Mutating a minibinder against the ATP-cone domain of NrdR

The binder covers a mostly helical surface on the ATP-cone domain of NrdR, a transcriptional repressor from Limosilactobacillus reuteri subsp. reuteri. Aliphatic and aromatic side chains lie there among lysines and arginines. All structures and binding outcomes described here come from computed models, not from measurements.

Target sequence: LLVIKKDGTRQEFSRQKILNGIVRSAEKRPVSMERLTKIADKVEKQIRSIGESEVSSQIIGKFVMNELKGVDEIAYIRFASVYRQFKDVDA

Starting binder, 65 residues: SSLSLREQLEELLEILDEKLAEALRSGDASEAELDRMFSSVYKVMKAQSEHDPNSMYDKVVDIFQ

Folding the sequences together gives this model.
């Protein structure tokens, strides 16, 4: 499973990379590591259920953002602020 | 003895986070206003990363780059 990055390059899918971004977005927020880990697990399951060999990083970000929205408002804001900068095509 | 740049950026981020949270809860802000507020949060997070390579910003950006 490959992830298509914003610059068009491909990297192997990494659940740990997704978890790292989630954990740092929730820094100093009252959200347990258990909850954050479950978000990463659910997002991985959603990505793999698409059934494609390649997925865009934007789709990954959308799944993460949607899960964070129901968990912690500030973590959601911090993640979404970055996501919104990377969802558009350079040009 | 003033706050360090890192501490000033952290305080600003907390203020901007709360203002944006309030705007989202109210539902009264335009899409253009929300976009500006999200952009402001982004800029502060990016500024934090310029002196901390393991910042919040870097780990979230790593998902996309």
């Amino acid at each position: 499973l490959l992830v298509i990055k914003k610059d068009g390059t491909r990297q192997e899918f990494s659940r740990q990379k997704i978890l790292n971004g989630i954990v740092r977005s929730a820094e100093k927020r009252p959200v347990s590591m258990e909850r954050l880990t479950k978000i990463a697990d659910k997002v991985e399951k959603q990505i793999r259920s698409i059934g494609e060999s390649e997925v865009s990083s934007q789709i990954i970000g959308k799944f993460v953002m949607n899960e964070l929205k129901g968990v912690d408002e500030i973590a959601y804001i911090r993640f979404a602020s970055v996501y919104r900068q990377f969802k558009d095509v350079d040009a | 003895s003033s706050l360090s740049l890192r501490e000033q950026l952290e305080e600003l981020l907390e203020i901007l986070d709360e203002k944006l949270a309030e705007a989202l809860r109210s539902g009264d802000a335009s899409e253009a206003e929300l976009d500006r507020m999200f952009s402001s949060v982004y800029k502060v997070m990016k500024a934090q990363s310029e002196h901390d390579p393991n910042s919040m910003y870097d780990k979230v950006v790593d998902i996309f780059q």

Binder helix 1 lies along target E73, I74, I77 and R78, and helix 2 crosses target S81 and R84. Helix 3 runs past target R24 and sets its own V60, I63 and F64 around target F79. Each mutant is compared with the parent sequence, meaning the best design so far, and every mutation is in the binder.

The mutant E10L, L20E, D62A, Q65I is predicted to be very harmful. It removes the acids that pair with target K28 and K17, puts a charge where binder L20 meets target I77, and makes the terminal side chain nonpolar. Lost salt bridges and a partly buried charge are plausible costs, but the mutant cannot be placed reliably on the target, so its contacts are unknown.

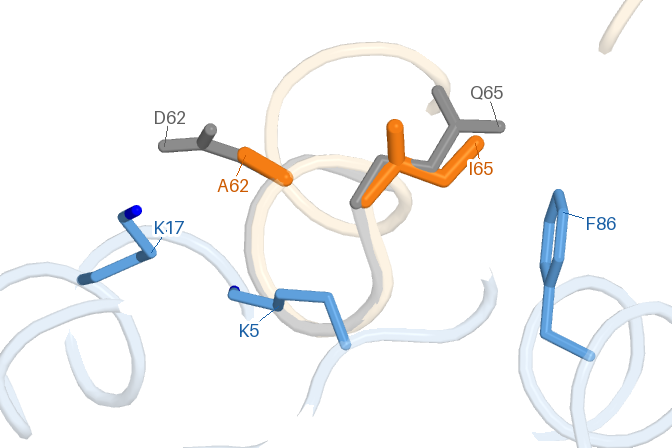
Q65I and D62A beside target K5, K17 and F86, with old side chains gray, new ones orange and target residues blue. These views use one predicted model apiece and draw its polar contacts as dashes; the text goes by what most predictions agree on, which may be fewer bonds.

Combining R25Y, M45E, V60Y and D62W is predicted to be strongly harmful, and no dependable complex emerges. In the parent sequence, R25 pairs with target E73, M45 rests on target R78 and V82, and V60 fits against target G21, F79 and V82. A tyrosine may crowd that site, although the other mutations could equally be responsible.

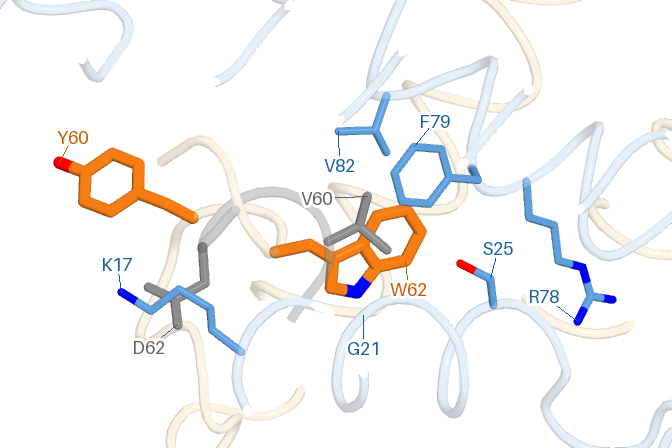
V60Y and D62W overlaid on the parent pose, near target K17, G21, F79 and V82.

Together, L24V, D62Y and F64E are predicted to be very harmful. Binder F64 reaches target S57, G61, F79, V82, Y83 and F86, whereas the glutamate keeps only V82 and F86. The shorter V24 leaves target I77, and the binder shifts, with its Y62 against target V3, Q11, K17 and I60. These new contacts apparently cannot make up for exchanging an aromatic ring for a charge in a largely nonpolar pocket.

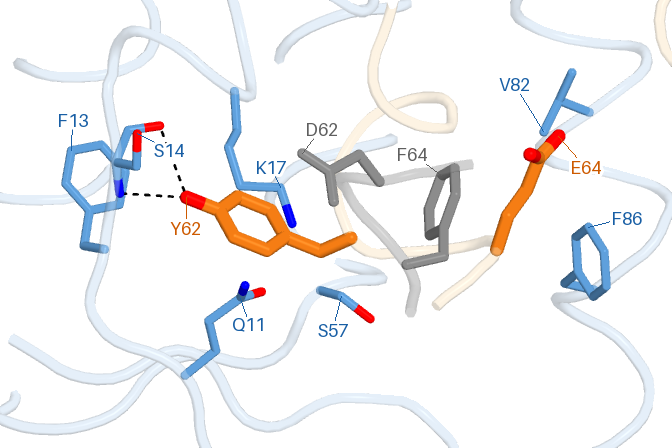
D62Y and F64E near target Q11, K17, V82 and F86, with the old binder overlaid on the new pose.

The set R25E, D35Y, V60F, D62A is predicted to be severely harmful. It removes the binder's charged partners for target E73, R84 and K17, and enlarges the side chain facing target G21. The binding geometry is uncertain, so repulsion from target E73 and crowding by the new ring are only possible explanations.

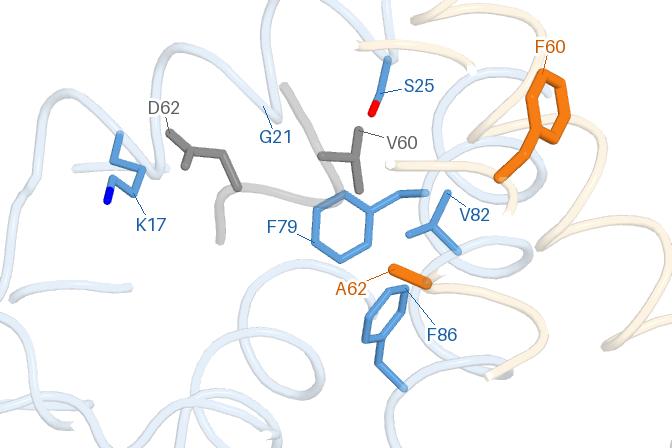
V60F and D62A overlaid on the parent pose, near target K17, G21, F79 and V82.

With E10D, D17R, K59Q and Q65V, the effect is predicted to be very harmful. Binder D17 forms a salt bridge with target R78, and arginine replaces that attraction with a nearby like charge, a likely source of the penalty. In addition, the shorter D10 no longer holds target K28, Q59 loses target N20, and V65 lacks the backbone hydrogen bonds to target K5 and Q11.

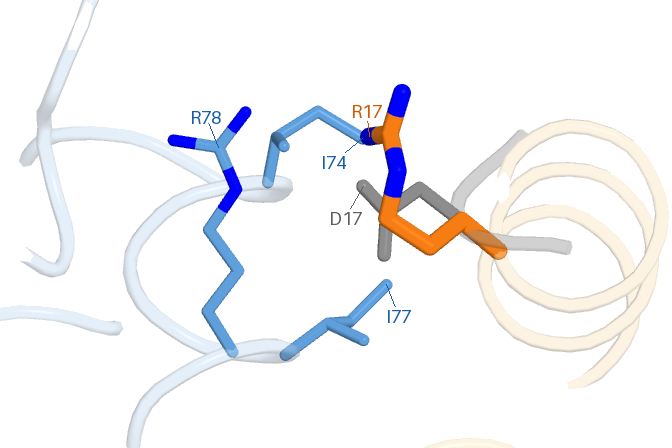
D17R beside target I74, I77 and R78.

The mutant N54G, V60I, D62S is predicted to be strongly harmful and has no trustworthy placement. In the parent sequence, loop residue N54 makes a backbone hydrogen bond to target R24. Glycine may loosen that loop, isoleucine adds bulk against target G21, and serine cannot form a salt bridge with target K17. These effects cannot be separated here.

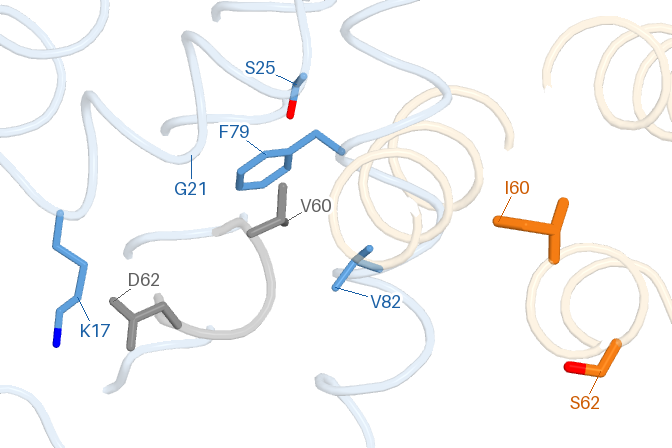
V60I and D62S overlaid on the parent pose, near target K17, G21, F79 and V82.

Making D17E, V41I, M45L and D62S is predicted to be harmless but brings no clear gain, so the parent sequence stays. Binder E17 preserves the salt bridge with target R78, I41 keeps target S81 but loses I77, and L45 keeps target R78 but loses V82. Binder S62 retains the backbone hydrogen bond to target K5. The salt bridge to target K17 thus appears dispensable, at least in this combination.

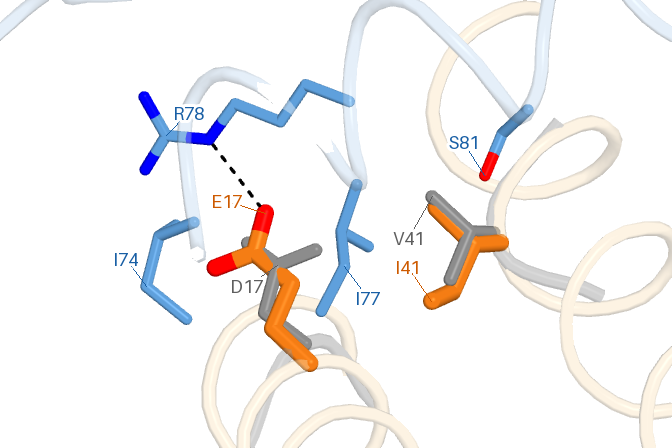
D17E and V41I beside target I74, I77, R78 and S81.

The combination V44T, M56T, K59Q is predicted to be helpful and becomes the parent sequence. Where binder M56 lies against target R24 and R78, threonine touches R24 and S25 and hydrogen bonds to the R24 backbone. Binder Q59 still contacts target N20 and R24, now without a positive charge beside the arginine. Either change could contribute, while binder position 44 has no persistent target contact before or after.

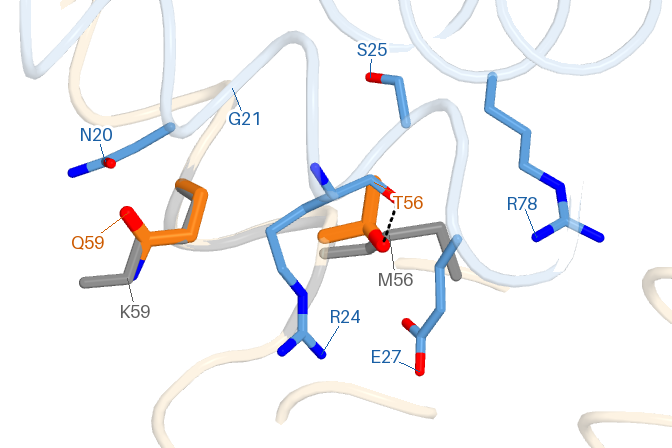
M56T and K59Q beside target N20, R24, S25 and R78.

On this new parent sequence, L13F, L20M, I63L and F64M are predicted to be very harmful, leaving the complex poorly defined. The original leucines cover target R78 and I77, while binder I63 and F64 fit around target F79. All the replacements are hydrophobic, which suggests that shape matters as well as nonpolar character at one or more of these sites.

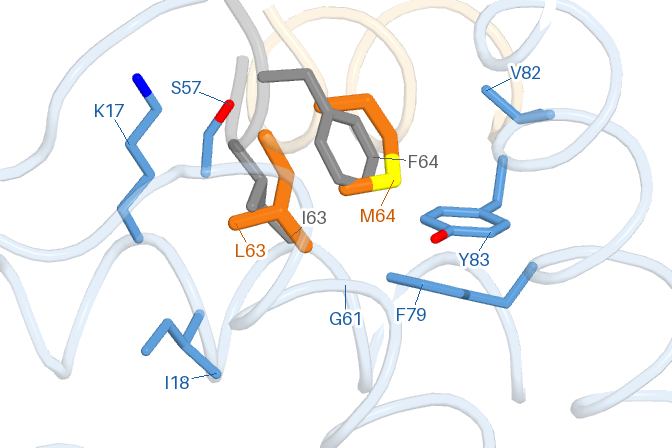
F64M and I63L among target I18, S57, G61, F79 and Y83.

The mutant E10Q, Y42G, K43E, M45L is predicted to be helpful, and all its mutations are carried forward. Binder E43 hydrogen bonds to target Q85, whereas the lysine has no lasting contact. Glycine gives up the tyrosine's packing against target S81, V82 and Q85, but binder Y57 now reaches V82, perhaps using the vacated space. Binder L45 stays on target R78, and position 10 only grazes the target before and after. No single mutation can be credited.

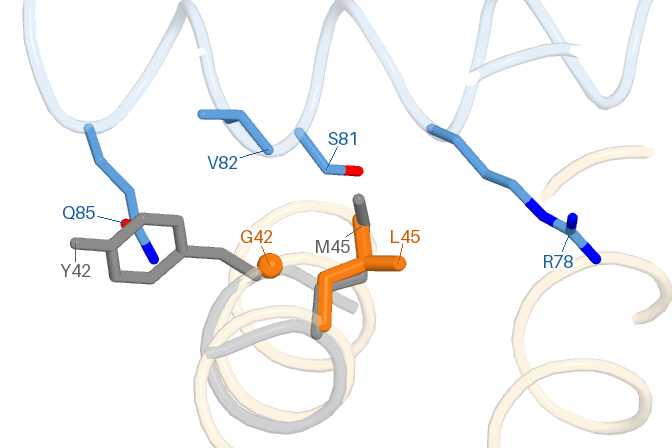
Y42G and M45L beside target R78, S81, V82 and Q85.

Introducing Q10E, L20V, E43F and F64K is predicted to be severely harmful. The mutations remove the side chain that bonds to target Q85, shorten the one on target I77, and offer a lysine to the pocket around target F79 and Y83. Burying that charge would probably be costly, though the model settles on no reliable arrangement.

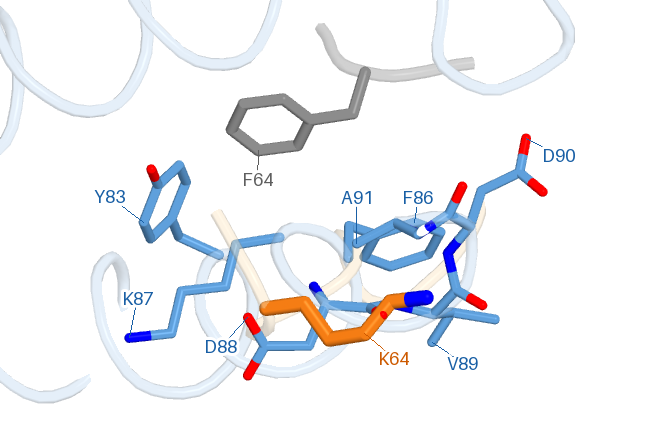
F64K overlaid on the parent pose, near target Y83, F86 and K87.

The set E14D, F38I, Y57Q, V61F is predicted to be very harmful. Binder F38 spans target A80, S81 and R84, while isoleucine touches I77 and S81 and lacks the backbone hydrogen bond. Binder Q57 loses the tyrosine's hydrogen bond to target Q85, and binder L13 and D17 lose packing against target R78. These losses seem to outweigh a new salt bridge from D14 to target K28 and the added reach of F61 to target V82.

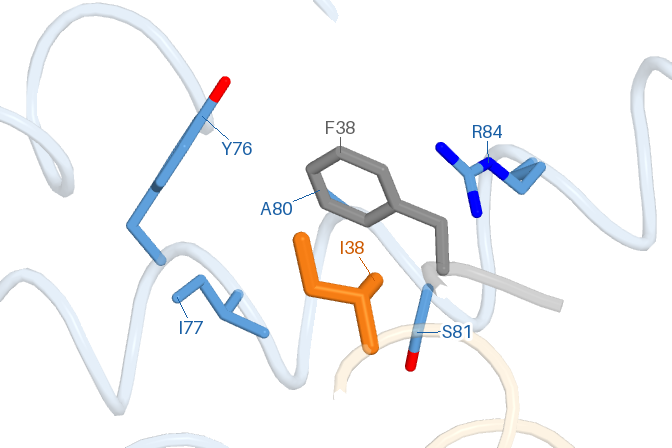
F38I beside target I77, A80, S81 and R84.

Together, R25V, E43N, L45A and F64W are predicted to be strongly harmful, with no credible binding geometry. Valine cannot pair with target E73, and alanine offers little surface to target R78. Tryptophan keeps binder position 64 aromatic but may be too large for its pocket, a possibility this mutant does not isolate.

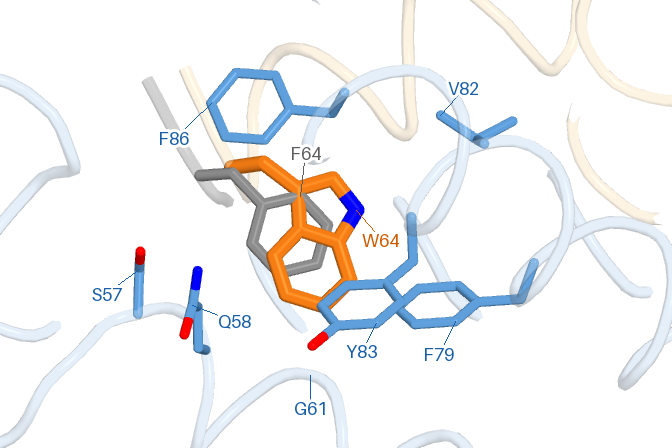
F64W among target S57, G61, F79, Y83 and F86.

For R6M, S55G and D62S, the result is predicted to be very harmful, and the binder's placement is uncertain. In the parent sequence, R6 has no stable target contact and S55 only brushes target R24. Since D62S is tolerated in an earlier mutant, the contacts do not explain this outcome well. A more flexible loop is one possibility, consistent with the mutant containing N54G.

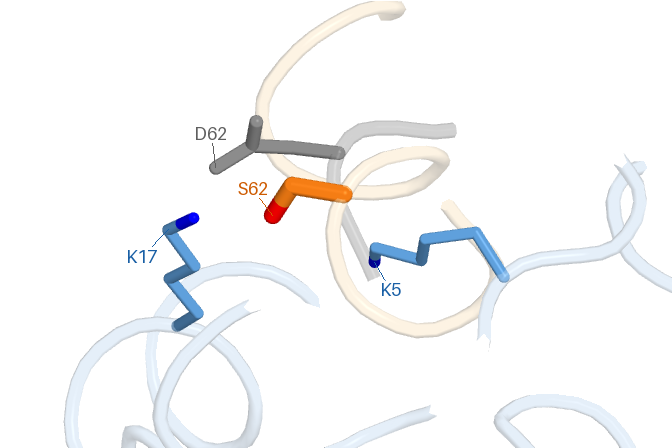
D62S beside target K5 and K17.

The mutant L24Y, F38W, D62S, F64H is predicted to be severely harmful. It enlarges the side chains facing target I77 and S81, and substitutes a smaller, more polar ring in the pocket at target F79. Poor fit at any of these sites could be responsible, but the modelled complex is too doubtful to show which.

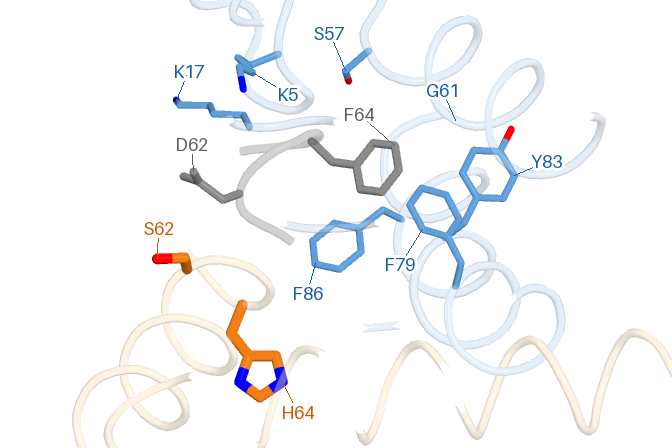
F64H and D62S overlaid on the parent pose, near target K5, K17, F79 and Y83.

Combining Q8R, D17E and H51L is predicted to be harmless, leaving the design about level, and the parent sequence is kept. Binder positions 8 and 51 make no regular target contact in either form. Binder E17 loses packing against target R78 yet keeps the salt bridge, again suggesting that charge matters more here than side-chain length.

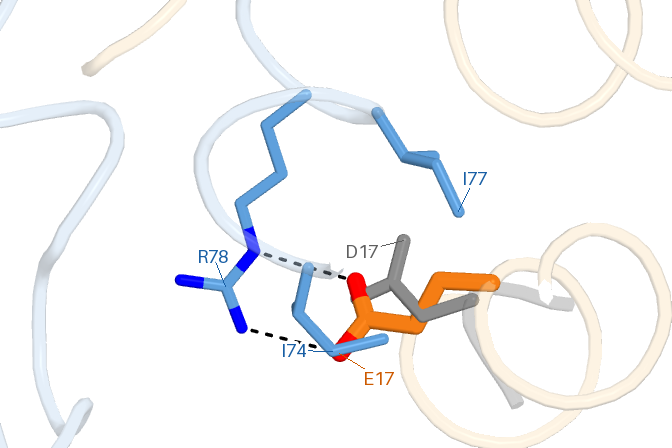
D17E beside target I74, I77 and R78.

Making V41M, T56E and Q65W is predicted to be very harmful. Binder M41 adds contact with target R78, E56 forms a salt bridge with the same arginine, and W65 reaches target K6 and D7. However, the hydrogen bonds from T56 to the target R24 backbone and from F38 to target S81 disappear. Those losses may matter, but the contacts do not readily account for so large a penalty.

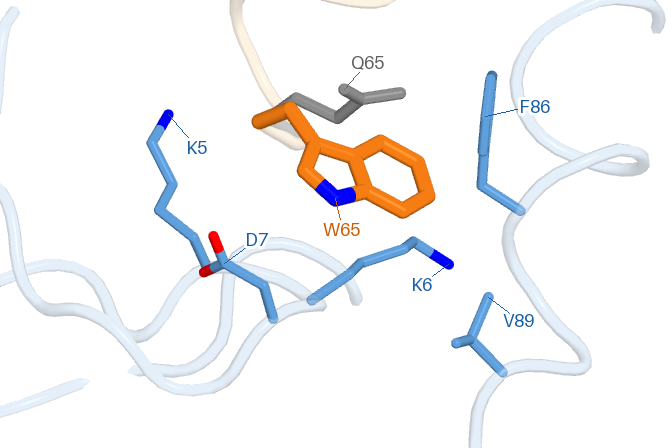
Q65W beside target K5, K6, D7 and F86.

The best design overall carries E10Q, Y42G, K43E, V44T, M45L, M56T and K59Q. It is predicted to improve on the starting binder, and its interface is modelled with confidence.

Final binder: SSLSLREQLQELLEILDEKLAEALRSGDASEAELDRMFSSVGETLKAQSEHDPNSTYDQVVDIFQ

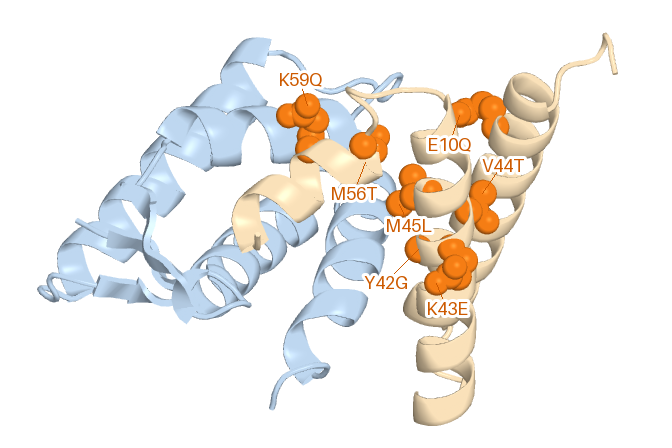
The final complex, with the target pale blue, the binder pale orange and side chains that differ from the start as orange spheres.

Against this target, the predictions favor closely fitted nonpolar side chains on binder helix 3: V60 against target G21, I63 against target I18 and F79, and F64 in the pocket lined by target F79, Y83 and F86. Backbone hydrogen bonds fasten this end of the binder to target K5, K6 and Q11. On the other helices, binder L20 and L24 cover target I77, and F38 spans target A80, S81 and R84. Every mutant altering these side chains fares much worse, although each also carries other mutations.

Around that core, the predictions favor an acid of either length at binder position 17 for target R78, and retention of binder R25 and D35 opposite target E73 and R84. They also favor neutral polar residues at binder positions 56 and 59 beside target R24, and the combination of binder G42, E43 and Y57 near target Q85. They argue against a positive charge facing target R78, charged or reshaped side chains in the F64 pocket and, more tentatively, glycine in the loop before binder helix 3. Larger side chains that merely add contacts give no assurance of better predicted binding.